The site considered here on FliS, a flagellar export chaperone from Micrococcales, is a long, mostly helical surface rich in leucine and aromatic side chains, with acidic and polar residues scattered among them. A binder has to keep water off the nonpolar parts while living alongside the charges, and it has to do so across several target helices at once.

The target sequence is: MLNPAQKIAQLNREAILSASPAKLLTMLYDRLMVDLHRAKSAQDSANWGAAAENLLHAQAIIAELSSSLDDSAWSGGAGLRSLYVFVTQLLIDANIQRNIQLTAQAIELLKPLQEAWHEAAASPGGPAVQHAGVNVG

The starting design, an 83-residue minibinder, is: QEIDIDEIEKLFEKFLKKLGKKGLKIILKGLKKLYDKAVEFEEEADDDDEQKKKLEILLKILRKMMKVFAKKYGDDDDDDDDD

All the structures and effects described here come from computational models, and none has been checked by experiment.

The binder lays three helices across the site. Helix 1 brings Leu11, Phe12, Phe15 and Leu16 to a target surface that includes Pro21, Leu25, Trp74 and Trp117. Helix 2 follows the target from Gln105 to Ala120, and helix 3 runs along its Trp74 to Phe86 stretch. Each mutant is compared with the working design, meaning the best one so far, which is initially the starting design. A replacement is carried forward only if it improves on that design.

Lys33→Glu is predicted to diminish binding sharply. In binder helix 2, Lys33 rests against the target's Pro112, with the target's Glu108 and Glu115 on neighbouring turns of the same helix. The mutant cannot be placed on the target with confidence, so its contacts are unknown. A plausible reading is that lysine suits this spot by offering a carbon chain to the proline and a positive tip to acidic surroundings, where glutamate would be repelled.

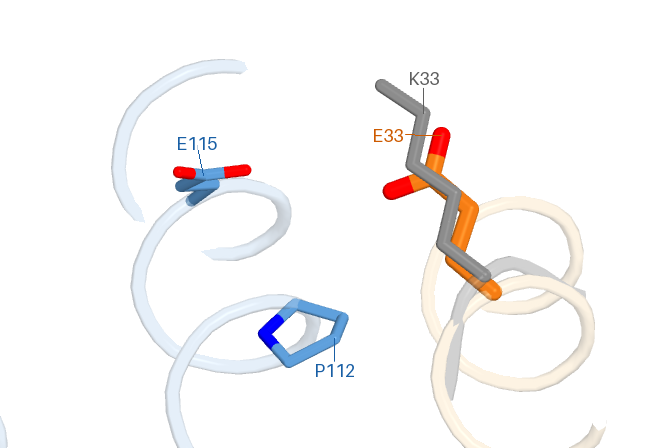
Lys33→Glu beside the target's Pro112 and Glu115, with the old side chain in gray, the new one in orange and target residues in blue. These views use one predicted model apiece and draw its polar contacts as dashes; only those that persist from model to model count as bonds in the text.

With Leu34→Arg, predicted binding falls steeply. The binder's Leu34, also in helix 2, fits among the target's Leu83, Leu109 and Leu113, and no reliable complex emerges once it is replaced. Arginine probably fails because its charged group would have to shed water in a cluster of leucines that offers no hydrogen bonds in return.

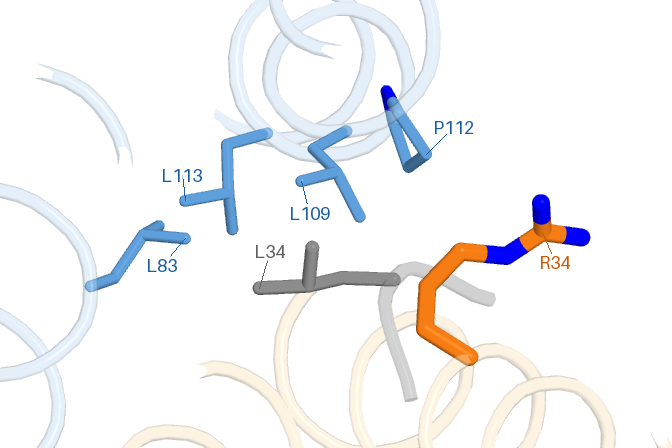
Leu34→Arg, with the mutant overlaid on the earlier pose, near the target's Leu83, Leu109, Pro112 and Leu113.

Leu16→Pro is also expected to diminish binding greatly. Leu16 belongs to binder helix 1 and leans on the target's Trp74, whereas the proline mutant has no well-defined position on the target. Proline lacks a backbone amide hydrogen and tends to break helices, so the damage may extend beyond the tryptophan contact to the placement of the binder's nearby Phe12 and Phe15.

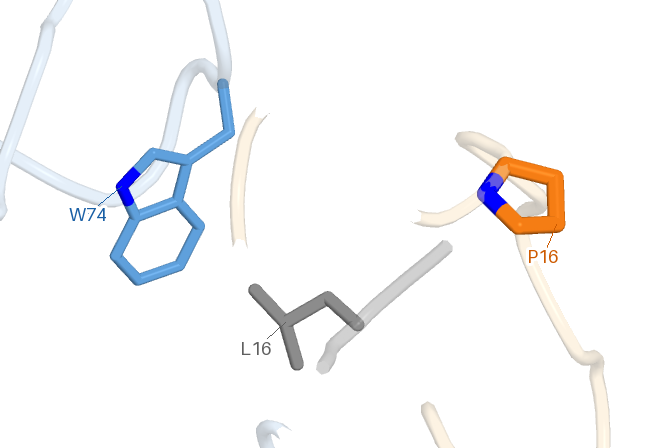
Leu16→Pro beside the target's Trp74, with the mutant superimposed on the earlier pose.

A large loss of binding is predicted for Lys54→Trp. From binder helix 3, Lys54 lies against the target's Phe86, near its Gln89 and Asp93. An indole might seem a good partner for the phenyl ring, but the modelled complex becomes uncertain. The rigid ring may be too bulky here, and it gives up a positive charge that suits the polar residues next to the phenylalanine.

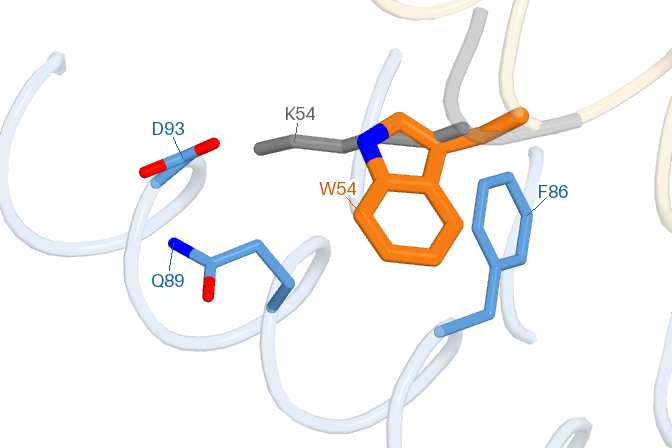
Lys54→Trp with the target's Phe86, Gln89 and Asp93.

Lys72→Pro is predicted to diminish binding severely. Lys72, late in binder helix 3, only grazes the target's Ser75, so the lost contact hardly explains why the mutant has no dependable pose. More likely, proline distorts the stretch of helix that presents the binder's Phe69 and Tyr73 to the target's Trp74. A residue can matter through its backbone even when its side chain does little.

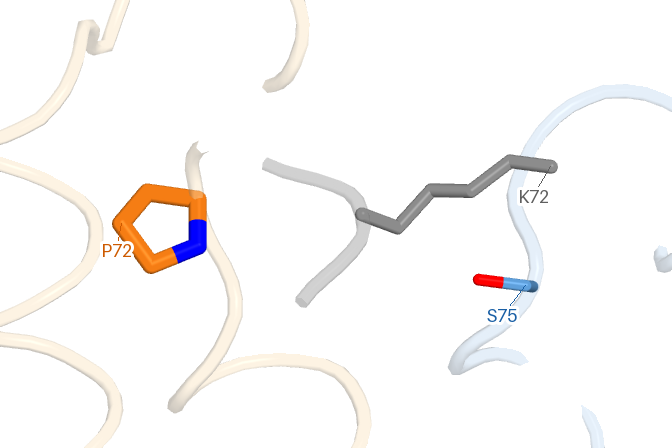
Lys72→Pro near the target's Ser75, with the mutant overlaid on the earlier pose.

For Leu34→Lys, the prediction is again much weaker binding. The binder gives up the leucine that meets the target's Leu83, Leu109 and Leu113, and the model finds no convincing arrangement for the complex. Lysine is slimmer than arginine and fares badly too, which suggests that the shared problem is a charge in a nonpolar pocket. The target's nearby Glu108 apparently cannot compensate.

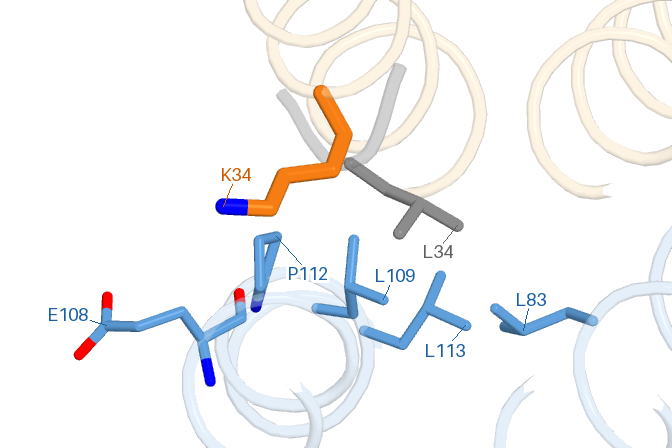
Leu34→Lys, superimposed on the earlier pose, among the target's Leu83, Glu108, Leu109, Pro112 and Leu113.

Phe15→Leu diminishes predicted binding by a wide margin. In binder helix 1, Phe15 spans the target's Ala22, Leu25, Trp117 and Ala121. In the mutant the pose moves, and Leu15 instead meets the target's Ala73 and Trp74. The binder's Leu11 loses its hold on the target's Pro21, Leu24 and Leu25, while the binder's Lys14 and Lys18 pick up the target's Ala73 and Pro21, respectively. The broad ring seems to fix the register of the whole helix in a way that a smaller hydrophobic side chain cannot.

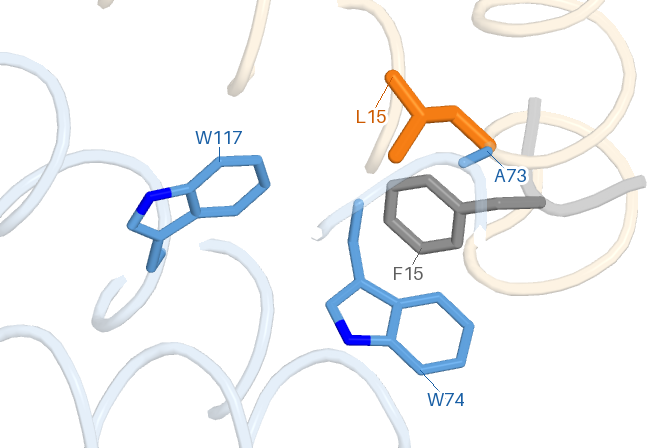
Phe15→Leu, with the old binder overlaid on the new pose, beside the target's Ala73, Trp74 and Trp117.

Leu58→Ile is predicted to diminish binding drastically. Leu58 in binder helix 3 nestles against the target's Ser82, Leu83 and Phe86, and its isomer leaves the pose unresolved. Size and hydrophobicity are essentially unchanged, so shape is the likely cause. Isoleucine branches at the beta carbon, which puts bulk close to the backbone and may spoil the fit between the helices.

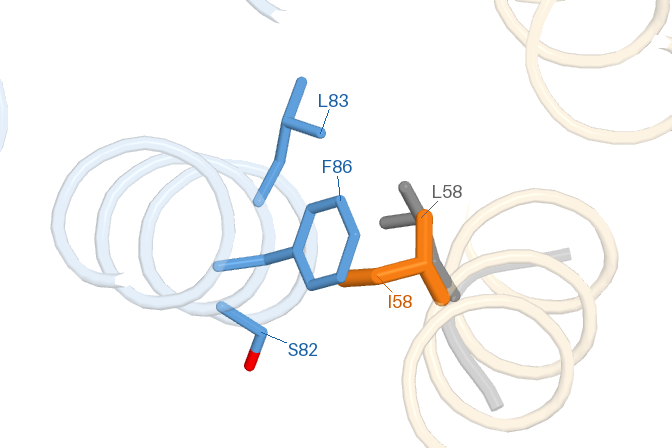
Leu58→Ile with the target's Ser82, Leu83 and Phe86.

Leu34→Met is predicted to boost binding. Like the leucine, the binder's Met34 touches the target's Leu83 and Leu109, although the contact with Leu113 drops out in this model. Elsewhere, the binder's Lys54 trades the target's Phe86 for a salt bridge with Asp93, its Gln51 reaches the target's Leu102, and its Glu13 hydrogen bonds to the backbone of the target's Asp70. The binder's Phe12 loses the target's Leu69 and Tyr84. Methionine keeps the pocket nonpolar, and its flexible, unbranched chain may let the rest of the binder settle more favorably. This mutant becomes the working design.

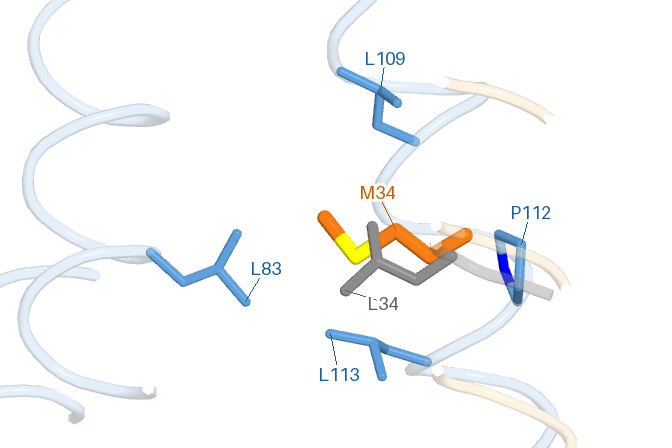
Leu34→Met among the target's Leu83, Leu109, Pro112 and Leu113.

Gln51→Met, made on this new background, is expected to diminish binding. Gln51 in binder helix 3 lies against the target's Leu102 and hydrogen bonds to its Gln105. Methionine only brushes the target's Leu90, Leu102 and Gln105, and a restored contact between the binder's Phe12 and the target's Leu69 does not make up the difference. The replacement appears to surrender a matched pair of amides without gaining close nonpolar contact.

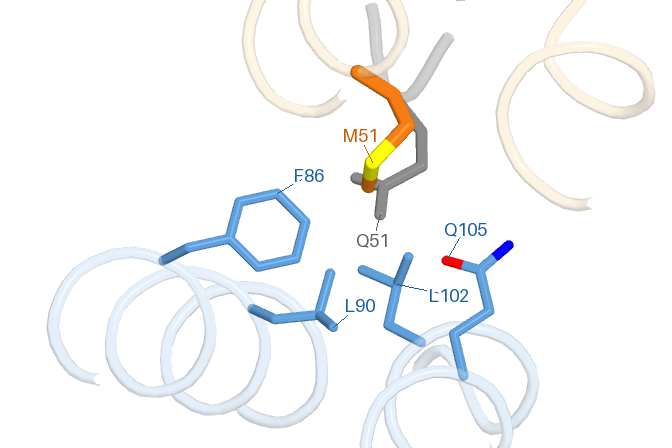
Gln51→Met near the target's Phe86, Leu90, Leu102 and Gln105.

A boost in binding is predicted for Leu31→Phe. In the working design, Leu31 of binder helix 2 scarcely reaches the target's Leu113. Phenylalanine makes firm contact with both Leu113 and Trp117 of the target, and the binder's Leu55 returns to the target's Phe86. The ring probably fills space that leucine leaves open, with the tryptophan as an aromatic partner. The working design now carries Leu34→Met + Leu31→Phe.

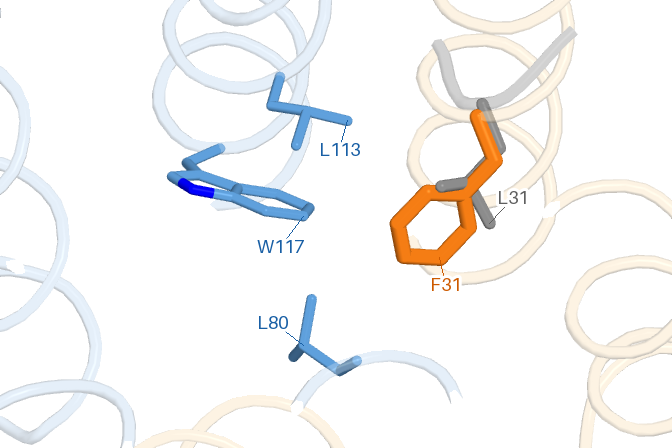
Leu31→Phe with the target's Leu80, Leu113 and Trp117.

Lys37→Ala leaves predicted binding about the same. Lys37 in binder helix 2 lies along the target's Glu108 and Leu109, which alanine can only skim. A salt bridge appears far away, between the binder's Glu7 and the target's Arg13. Either the lysine contributes little despite its acidic neighbour, or the new pair offsets its loss. The working design keeps Lys37.

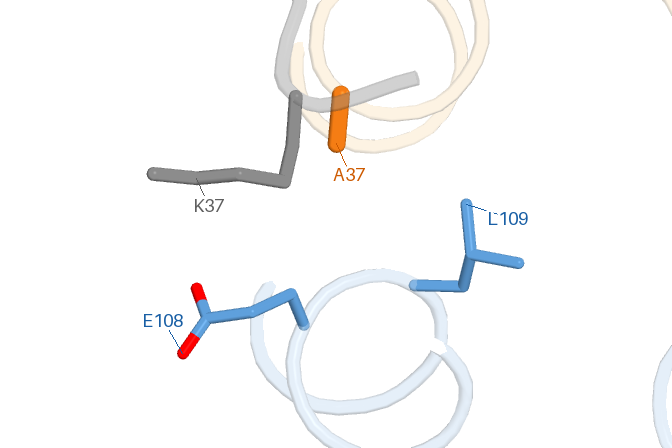
Lys37→Ala beside the target's Glu108 and Leu109.

Ile3→Trp makes no appreciable difference to predicted binding. Ile3, in the binder's N-terminal loop, touches the target's Leu17, while tryptophan makes only glancing contact with the target's Gln6. The larger side chain finds no pocket, and the indifference suggests that this end of the binder contributes little.

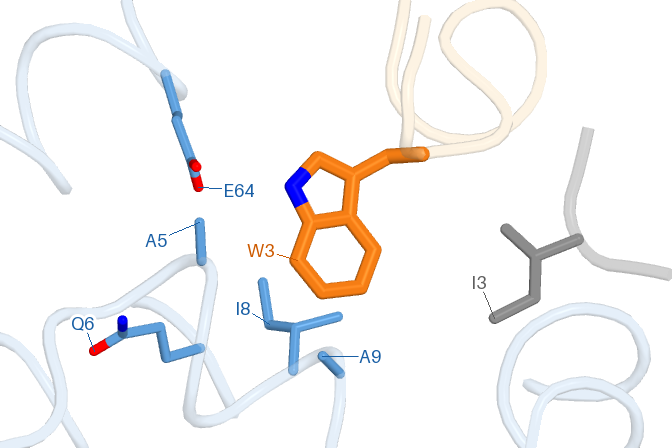
Ile3→Trp, with the old binder overlaid on the new pose, near the target's Ala5, Gln6, Ile8, Ala9 and Glu64.

With Met65→Leu, binding is predicted to hold steady. Met65 in binder helix 3 covers the target's Gly79 and Leu80, and leucine covers these as well as Gly76. The binder's Val68 slides from the target's Ser75 to Gly76, and the binder's Ile8 and Ile61 gain the target's Glu64 and Leu83, respectively. The glycines leave a shallow surface that seems to accept either nonpolar shape. The added contacts bring no clear benefit, and Met65 stays.

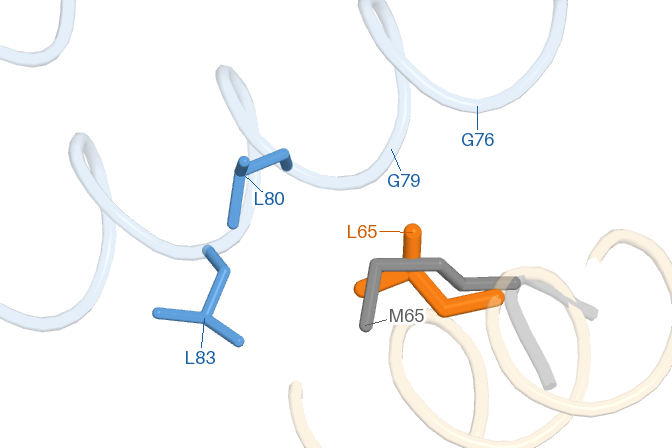
Met65→Leu over the target's Gly76, Gly79, Leu80 and Leu83.

Leu16→Ile is predicted to be essentially neutral. Both side chains reach from binder helix 1 to the target's Trp74. Set beside the proline mutant, this suggests that the position tolerates a different nonpolar shape as long as the helix stays intact.

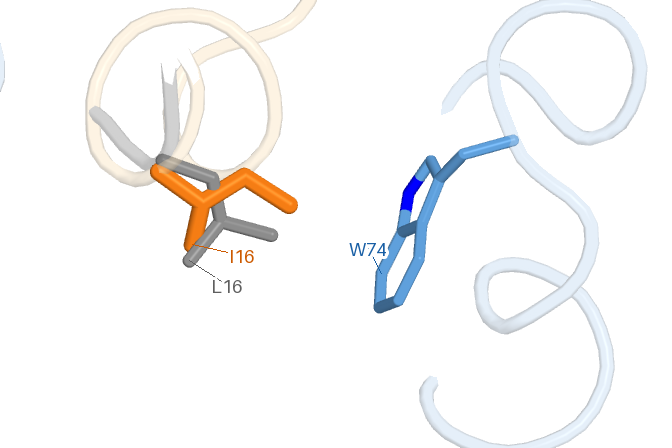
Leu16→Ile against the target's Trp74.

Little change in binding is expected from Val68→Ile. Either residue in binder helix 3 meets the target's Ser75, and the extra carbon finds no new partner. A small polar neighbour presumably offers little reward for more hydrophobic bulk.

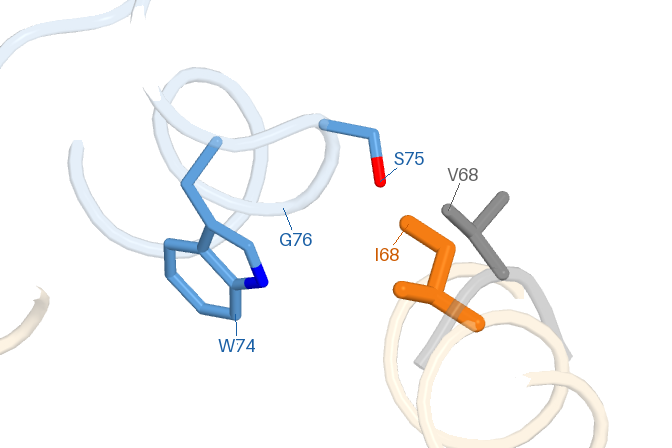
Val68→Ile near the target's Trp74, Ser75 and Gly76.

Met34→Ile is predicted to diminish binding heavily. In the working design, the binder's Met34 touches the target's Leu83, Leu109 and Leu113, and isoleucine keeps these and adds Pro112. However, the binder's Phe31 moves from the target's Trp117 to Leu80, its Gln51 loses the target's Leu102, and its Lys54 loses the salt bridge to the target's Asp93. New contacts from the binder's Ile8 and Phe12 to the target's Glu64 and Leu69 do not compensate. As at position 58, a beta branch may hold the helix in a poorer position, even though the local pocket looks well filled.

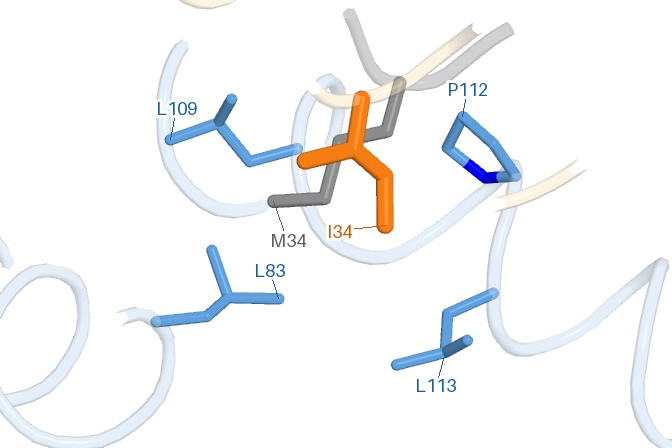
Met34→Ile among the target's Leu83, Leu109, Pro112 and Leu113.

Ile8→Ser has no clear effect on predicted binding. Ile8, in the loop before binder helix 1, is only loosely in touch with the target's Glu64 and Ser68, and serine is just as loosely placed by the target's Leu24 and Ser68. There seems to be little hydrophobic contact here to lose.

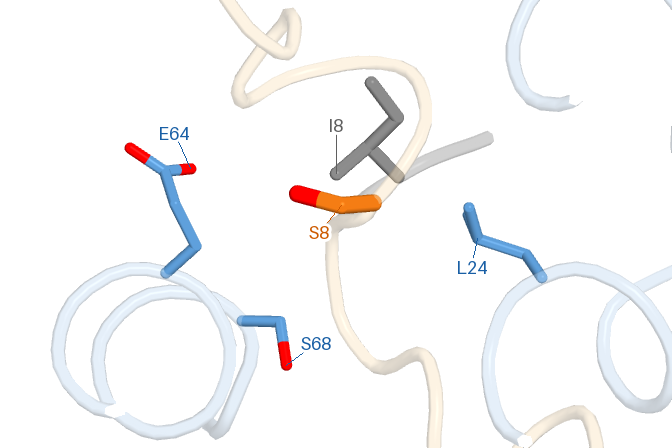
Ile8→Ser near the target's Leu24, Glu64 and Ser68.

Ile27→Thr brings a large predicted drop in binding. Ile27 in binder helix 2 bridges the target's Trp117 and Ala120, but threonine retains only the tryptophan. The binder's Phe15, Leu55 and Ile61 also lose the target's Ala121, Phe86 and Gly79, respectively. Both residues are beta-branched, so the likely cause is the shorter reach and a hydroxyl in nonpolar surroundings, with loosening that spreads to the other helices.

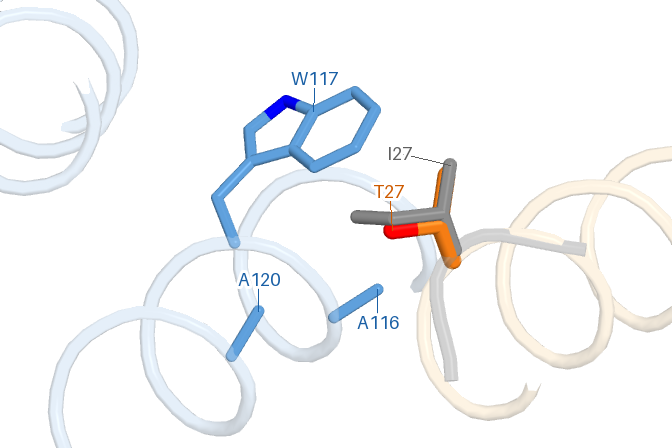
Ile27→Thr with the target's Ala116, Trp117 and Ala120.

The best design overall is the starting design with Leu31→Phe + Leu34→Met. It has a confidently modelled interface and is predicted to bind far better than the start.

Its sequence is: QEIDIDEIEKLFEKFLKKLGKKGLKIILKGFKKMYDKAVEFEEEADDDDEQKKKLEILLKILRKMMKVFAKKYGDDDDDDDDD

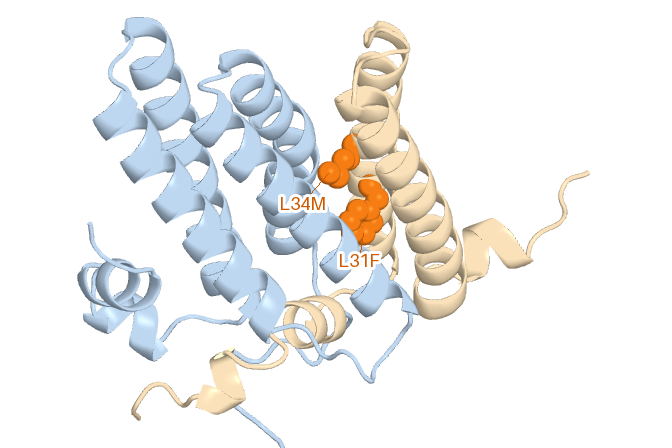
The whole final complex, with the target in pale blue, the binder in pale orange and the replaced side chains, Phe31 and Met34, as orange spheres.

The predictions favor a binder that fits closely around the target's Trp117 and the cluster of Leu83, Leu109 and Leu113. Around the tryptophan, they call for aromatic rings at binder positions 15 and 31 and a full-sized nonpolar side chain at 27. In the leucine cluster, position 34 does best with flexible, uncharged methionine and accepts leucine, while position 58, against the target's Phe86, prefers leucine to its isomer. The binder's Leu11 and Phe12 also lie in the modelled core, although neither is varied here.

At the polar margins, the predictions favor lysine at binder position 33 near the target's glutamates, lysine at 54 for the target's Asp93, and glutamine at 51 for the target's Gln105. Binder positions 16, 65 and 68 tolerate conservative nonpolar replacements, and 3, 8 and 37 tolerate larger changes, all without predicted gain. The things to avoid are positive charge at 34, beta branching at 34 or 58, smaller side chains at 15 or 27, an acid at 33, tryptophan at 54, loss of the amide at 51, and proline within the helices that meet the target.